Side-chain swaps in a nanobody against a LysR family regulator

The target was a LysR family transcriptional regulator from Flavobacteriia, possibly a single domain of it.

Target sequence: MDEQQAFQIECRVWINSNNESFLGKGRITLLKNIQHYGSISKAAKEMGMSYKKAWSLVSSMNSKFKIPLVIGSVGGTNGGGSCLSETGRSLINIYDSIIDSNQEFLKNELQKLDIIA

Starting nanobody, numbered sequentially along the chain: QVQLQESGGGLVQAGGSLRLSCTTSGLTSRFLDFSWFRQAPGEEREFVGAIMRNGPITDYADSVKGRFTISRDNAKNTFYLQMNSLKTEDTAVYYCAALAPGRRSGLDADMYWGQGTQVTVSS

The predicted pose of the binder on its target:
Amino acid sequence: MDEQQAFQIECRVWINSNNESFLGKGRITLLKNIQHYGSISKAAKEMGMSYKKAWSLVSSMNSKFKIPLVIGSVGGTNGGGSCLSETGRSLINIYDSIIDSNQEFLKNELQKLDIIA
Amino acid sequence: QVQLQESGGGLVQAGGSLRLSCTTSGLTSRFLDFSWFRQAPGEEREFVGAIMRNGPITDYADSVKGRFTISRDNAKNTFYLQMNSLKTEDTAVYYCAALAPGRRSGLDADMYWGQGTQVTVSS
Repeated sequence: MDEQQAFQIECRVWINSNNESFLGKGRITLLKNIQHYGSISKAAKEMGMSYKKAWSLVSSMNSKFKIPLVIGSVGGTNGGGSCLSETGRSLINIYDSIIDSNQEFLKNELQKLDIIA
Repeated sequence: QVQLQESGGGLVQAGGSLRLSCTTSGLTSRFLDFSWFRQAPGEEREFVGAIMRNGPITDYADSVKGRFTISRDNAKNTFYLQMNSLKTEDTAVYYCAALAPGRRSGLDADMYWGQGTQVTVSS
């Protein structure tokens, strides 16, 4: 039984800081879109997220982290715009690496079910 | 309790300029992330622009980019919206809004609104 009837495993991963949600798929996607579009408002629109929610998430992340994840862009129109700091880019890479490694591990463990099914 | 009061609205000719002010009380302006919104009759409230307290970030709606500038004066607990090259479609009630730490800090910030100031741009 190959790919037509194979089992699949679904998993959500997020990181807490001091018992509070800090970094998960939603926040990572927002950071990626801010980097891509250069704007918090454009990133929010692309995700179907209200500006209030996007602004609140950015404010929360920046205030909890010693090094801001989202910073002002020097090359933006009329000096405005936003991008990620080096720390913000590094956190995206770390989160994605965790997801990739976890999915690889889970896929290998799930093969035990395929064998006995 | 954070309170916001807009001022500086009025009637202006297209192509003209106007500066709105938003004075804060209850928490000093340096602890606030701040934004301007506007609402034309029969329309939903629309984001205009924002300025964050950390890593000073400004962000603007495409419709006002290059014409509007947000600034702050923490000594006066005041935020500004400088509006240049005004168009008739800029006619709206303008609201200032601030995000401050909530009781359950770390999840969401609390948002506070002013009562609004009318801007009318005549052709």

All structures here were computed, not measured, so every effect on binding is a prediction.

The first variant combined I51V in CDR2 with L99S in CDR3, and the modelled interface deteriorated. The nanobody could no longer be placed reliably. Its Leu99 had rested against the target's Trp55, which Ile51 only grazed. Trading leucine for a small polar serine may have cost useful hydrophobic contact, though the swaps were not tested separately.

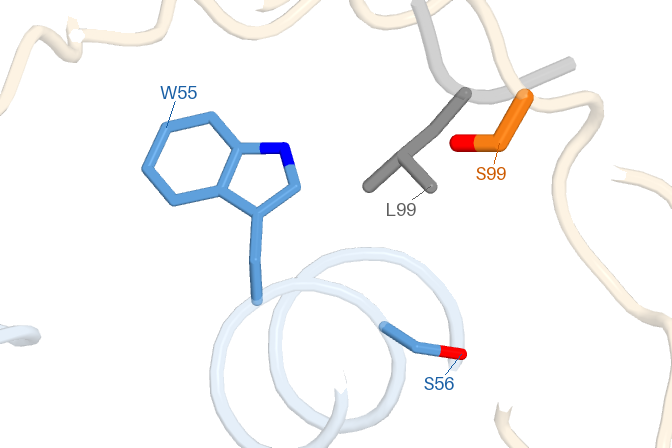
L99S near the target's Trp55 and Ser56, with the old side chain in gray, the new one in orange and target residues in blue. Throughout, dashed lines are the polar contacts of just the one model drawn; the text counts only contacts that most of the models share.

With D59E in CDR2, the modelled interface improved. The binder's Asp59 had hydrogen-bonded to the target's Ser39 and Ser41 and to the backbone of Ile40 and Ser41. Glutamate kept those bonds, added one to Ser82, and lay against Ile40, Trp55 and Gly81. Its extra methylene probably let the same acidic group settle further into this polar site. The binder's Gly55 and Pro56 also gained backbone bonds to the target's Gly72, while Asp108 lost a salt bridge to the target's Lys53. This became the baseline.

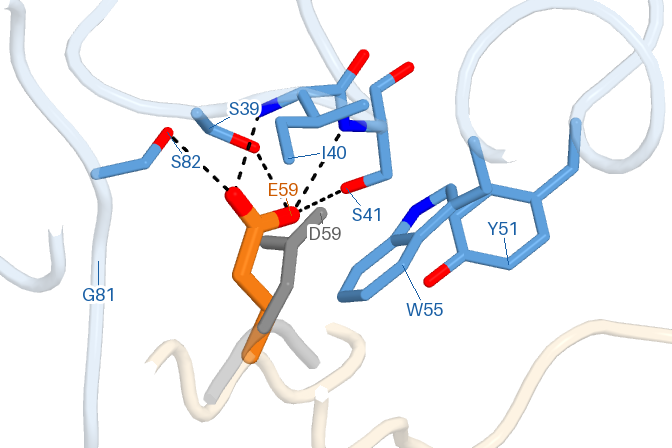
D59E among the target's Ser39, Ile40, Ser41, Trp55 and Ser82.

S105D in CDR3 left the modelled interface about the same. Serine had only brushed the target's Glu20. Aspartate formed a salt bridge with the target's Lys64 but also put a negative charge beside Glu20, and the two effects may have cancelled. The baseline kept serine.

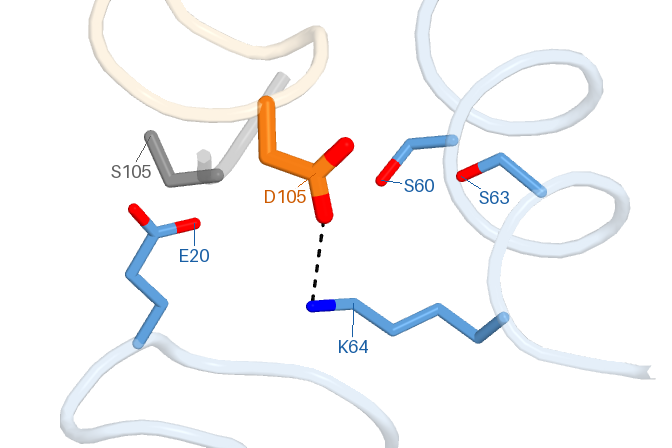
S105D with the target's Glu20 and Lys64.

The modelled interface deteriorated sharply with I57P in CDR2. Isoleucine had nestled against the target's Ile40, Trp55, Val70 and Ile71, and the proline variant had no dependable binding position. Proline offers less reach into such a hydrophobic patch and restricts the backbone, either of which could explain the result.

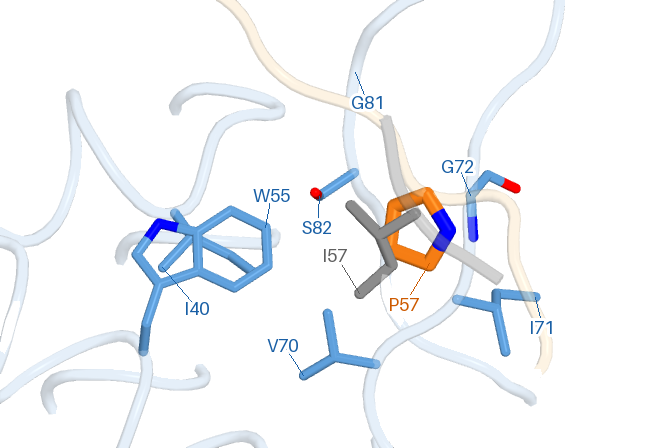
I57P beside the target's Ile40, Trp55, Val70 and Ile71.

P101A in CDR3 made little difference to the modelled interface and was not kept. Proline's marginal contact with the target's Ser59 disappeared, as did the binder's contacts from Gly55 to the target's Gly72 and from Lys65 to the target's Gly79. None seemed essential.

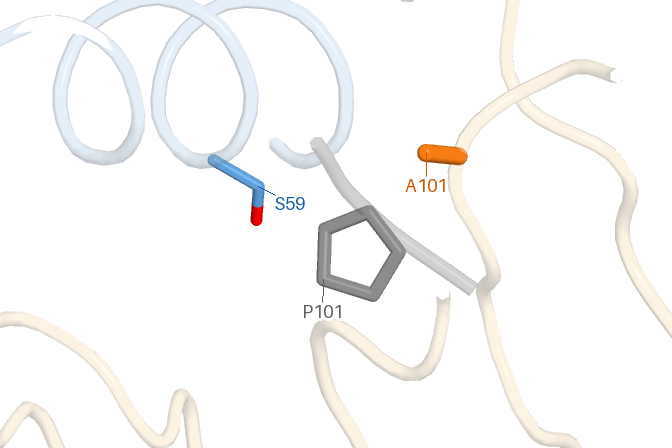
P101A near the target's Ser59.

L99Y in CDR3 caused a large deterioration in the modelled interface, leaving the nanobody's placement uncertain. Tyrosine's larger, stiffer ring and polar tip may not have suited the spot where leucine met the target's Trp55. Together with the earlier serine variant, this suggested a preference for a medium-sized aliphatic side chain.

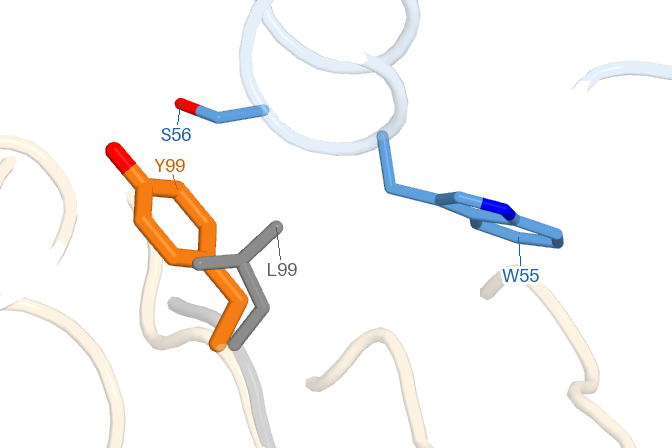
L99Y, laid onto the earlier design's pose, near the target's Trp55 and Ser56.

The next variant carried L32I in CDR1 with P101R and L107D in CDR3, and the modelled interface improved. Ile32 lay against the target's Ser56 and Ser59, where leucine had made no lasting contact. Arg101 only skimmed that Ser59, as proline had, and position 107 stayed clear of the target. Nearby, the binder's Asp33 moved its hydrogen bond from the target's Ser59 to Tyr51, and Leu99 took up a contact with the target's Lys52 as Met111 lost one. No single swap could be credited, and all three entered the baseline.

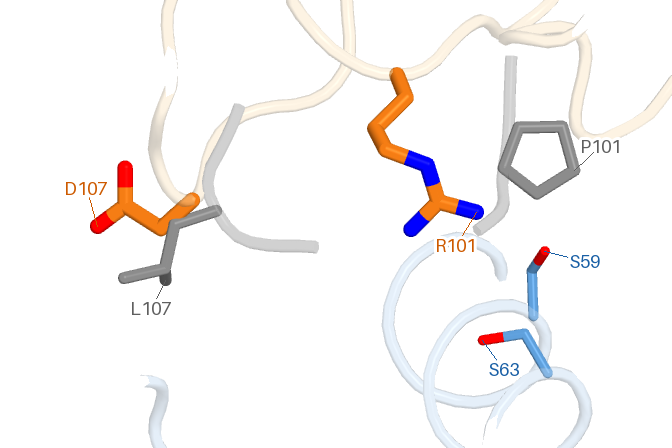
L107D and P101R with the target's Ser59 and Ser63.

When D33N in CDR1 was paired with R103P in CDR3, the modelled interface deteriorated badly and no trustworthy arrangement emerged. Asp33 had hydrogen-bonded to the target's Tyr51 and touched Trp55, whereas Arg103 had no consistent partner. Either the lost charge at 33 or a loop reshaped by proline could have been responsible, and this variant alone could not distinguish them.

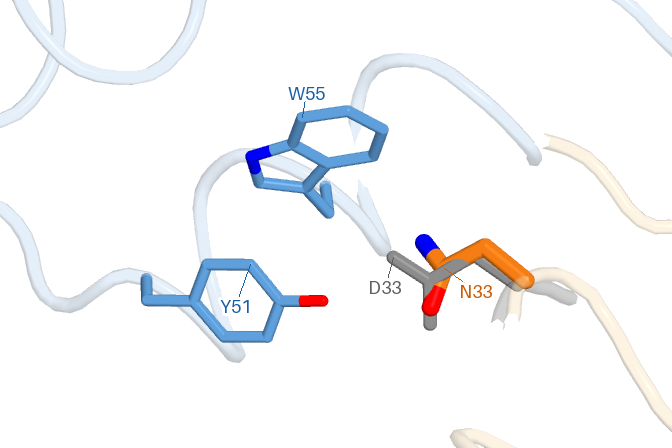
D33N, laid onto the earlier design's pose, beside the target's Tyr51 and Trp55.

A50L and E59F, both in CDR2, also brought a steep deterioration in the modelled interface, with no settled placement. The binder's Ala50 had sat against the target's Tyr51 and Trp55, where leucine may have been too large. Phenylalanine could not make Glu59's side-chain hydrogen bonds to the target's serines and backbone. Both were plausible causes.

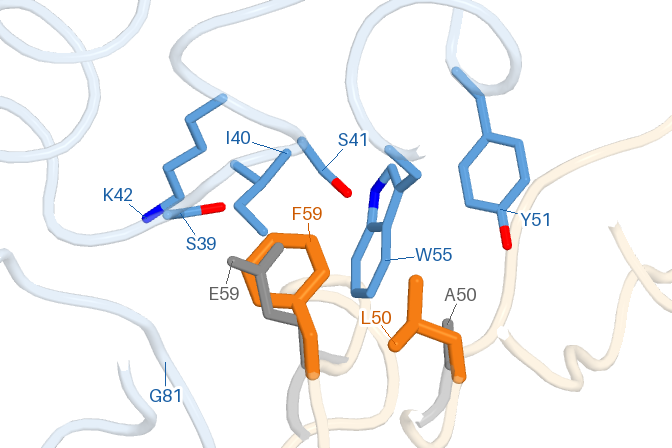
E59F and A50L, laid onto the earlier design's pose, with the target's Ser39, Ser41, Tyr51 and Trp55.

Combining S35T in CDR1 with I51S and I57Y in CDR2 made the modelled interface deteriorate greatly, and the position of the nanobody became unclear. Ser35 had just reached the target's Tyr51, and Ile51 had no regular target contact. Tyrosine may have crowded the hydrophobic patch that Ile57 occupied, or serine at 51 may have weakened the loop's internal support.

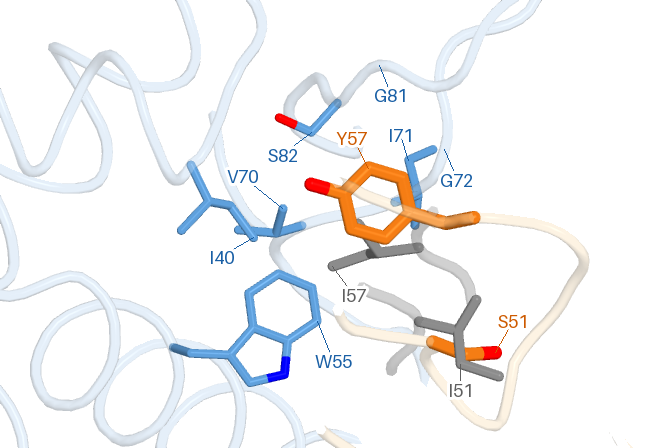
I57Y and I51S with the target's Ile40, Trp55, Val70 and Ile71.

Under G55R, T58K and E59I, all in CDR2, the modelled interface again deteriorated severely, and no credible complex was predicted. Gly55 had lacked a stable contact, and Thr58 had bonded to the target's Gly81 through backbone atoms alone. Isoleucine's inability to replace the hydrogen bonds of Glu59 was the likeliest problem, although the added positive charges could have contributed.

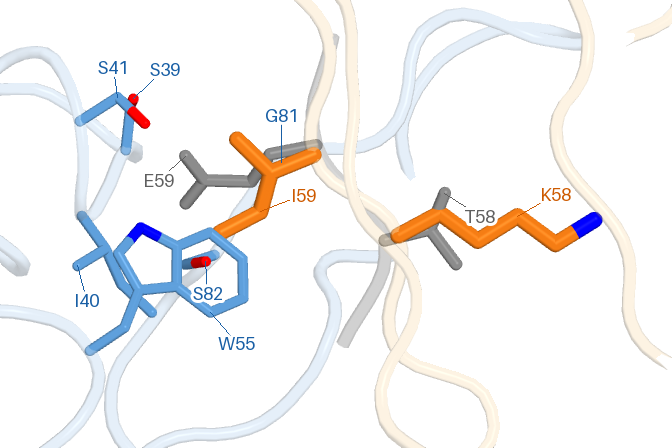
E59I and T58K, laid onto the earlier design's pose, near the target's Ser39, Ser41, Gly81 and Ser82.

G55Y in CDR2 improved the modelled interface. Where glycine had offered no side chain, tyrosine lay against the target's Asn62 and Pro68 and hydrogen-bonded to the backbone of Asn62 and Ser63. A ring with a polar tip apparently suited this mixed surface, outweighing a lost contact between the binder's Ile57 and the target's Ile40. Tyr55 joined the baseline.

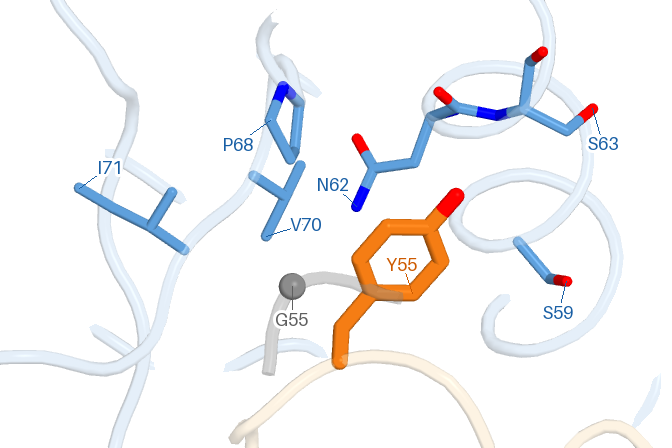
G55Y beside the target's Asn62, Ser63 and Pro68.

D33N returned alongside T58H in CDR2, and the modelled interface improved. Asn33 preserved aspartate's hydrogen bond to the target's Tyr51 and its contact with Trp55, while His58 kept the backbone bond to the target's Gly81. The binder's Ser35 gained a bond to Tyr51, and its Tyr60 lost touch with the target's Gly79. These modest shifts did not reveal which swap helped, and both were carried forward. Asparagine's success here pointed to R103P as the likelier trouble in the earlier pairing, though the baseline had since changed.

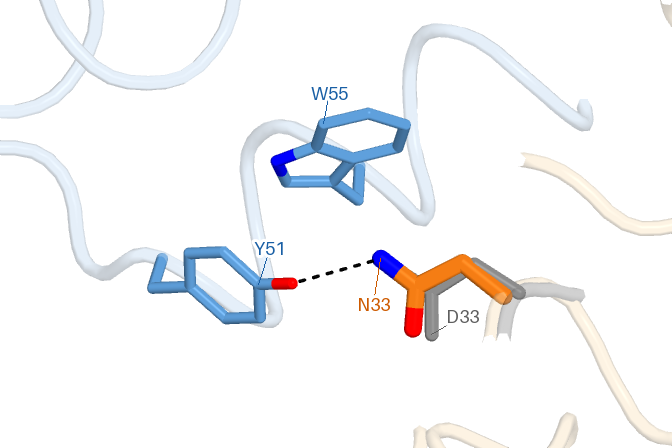
D33N beside the target's Tyr51 and Trp55.

A variant with H58Y and E59S in CDR2 and S105R in CDR3 saw the modelled interface deteriorate heavily, without a reliable docked position. His58 had bonded through its backbone to the target's Gly81, and Ser105 had been hydrogen-bonding to the target's Glu20. Serine at 59, though polar, was probably too short to reproduce glutamate's network, but the other swaps could not be excluded.

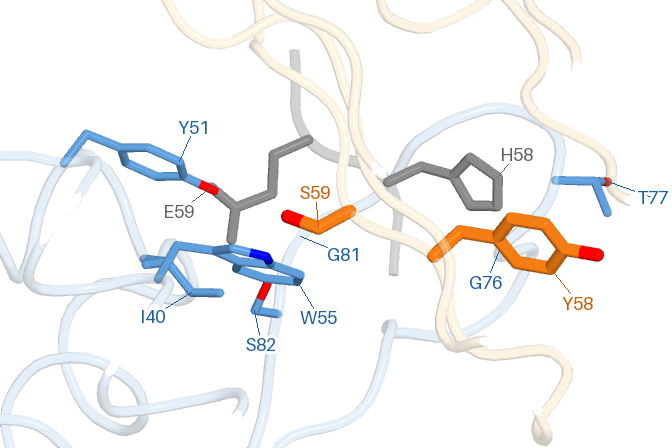
E59S and H58Y with the target's Ile40, Trp55, Gly81 and Ser82.

After G106Q in CDR3, the modelled interface was essentially unchanged. Glycine had made no persistent contact, and glutamine only lightly met the target's Ser56, Ser60, Ser63 and Lys64. The binder's Asp107 gained a salt bridge to the target's Arg27 and Arg101 a hydrogen bond to the target's Ser59, but Ser105 lost its bond to Glu20. The loop seemed to exchange contacts without net benefit, and the baseline stood.

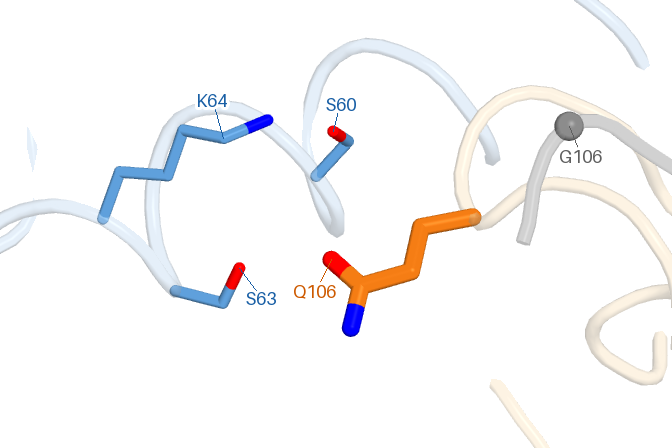
G106Q, with the old binder laid onto the new pose, near the target's Ser60, Ser63 and Lys64.

Pairing P56G in CDR2 with G106Q likewise held the modelled interface level. Gly56 grazed the target's Gly72 as proline had, and Gln106 made the same light contacts. The binder's Tyr55 gained a backbone bond to Gly72 and Asp107 again paired with the target's Arg27, while Met52 lost the target's Ser59 and Ser105 lost Glu20. Neither swap was kept.

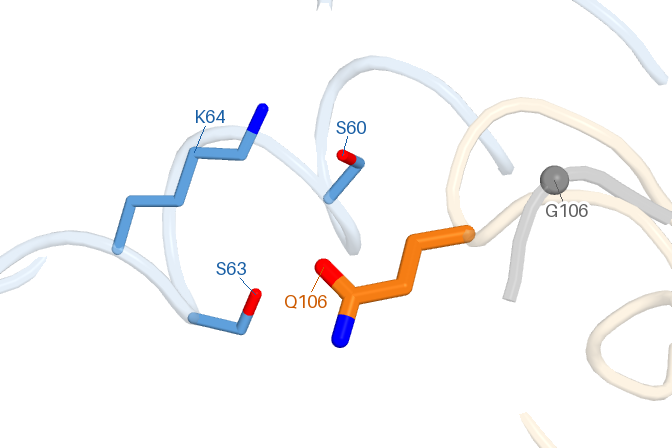
G106Q, with the old binder laid onto the new pose, beside the target's Ser60, Ser63 and Lys64.

The best design overall carried L32I, D33N, G55Y, T58H, D59E, P101R and L107D. Its modelled interface was confidently predicted and greatly improved over the start.

Final nanobody: QVQLQESGGGLVQAGGSLRLSCTTSGLTSRFINFSWFRQAPGEEREFVGAIMRNYPIHEYADSVKGRFTISRDNAKNTFYLQMNSLKTEDTAVYYCAALARGRRSGDDADMYWGQGTQVTVSS

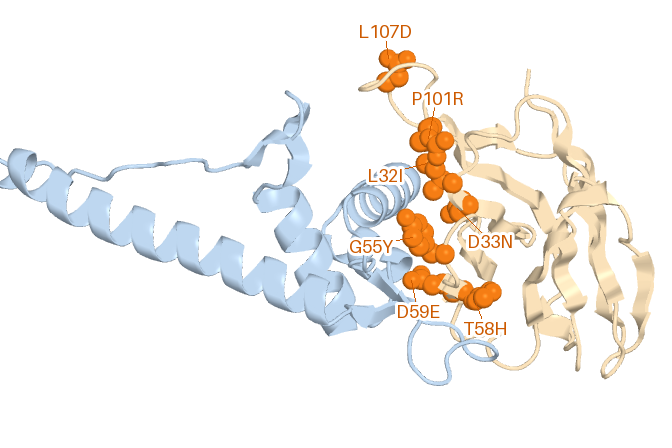
The whole final complex, with the target in pale blue, the binder in pale orange and side chains that differ from the start as orange spheres.

The predictions favored a binder that surrounded the target's Trp55 with nonpolar side chains, at Ala50, Met52, Ile57 and Leu99. Beside these, the target's Tyr51 took hydrogen bonds from the binder's Asn33 and Ser35 and contacts from Phe37, Phe47 and Met111. The clearest gains, each isolated by a single swap, were glutamate at binder position 59, long enough to join the target's Ser39, Ser41 and Ser82, and tyrosine at 55, reaching the target's Asn62 and Pro68.

The predictions disfavored proline at binder position 57 and tyrosine at 99. Every variant that removed the acid at 59 also fared much worse, though always with other swaps present. Positions 101, 105 and 106 in CDR3 tolerated change, but added contacts there did not by themselves improve the modelled interface.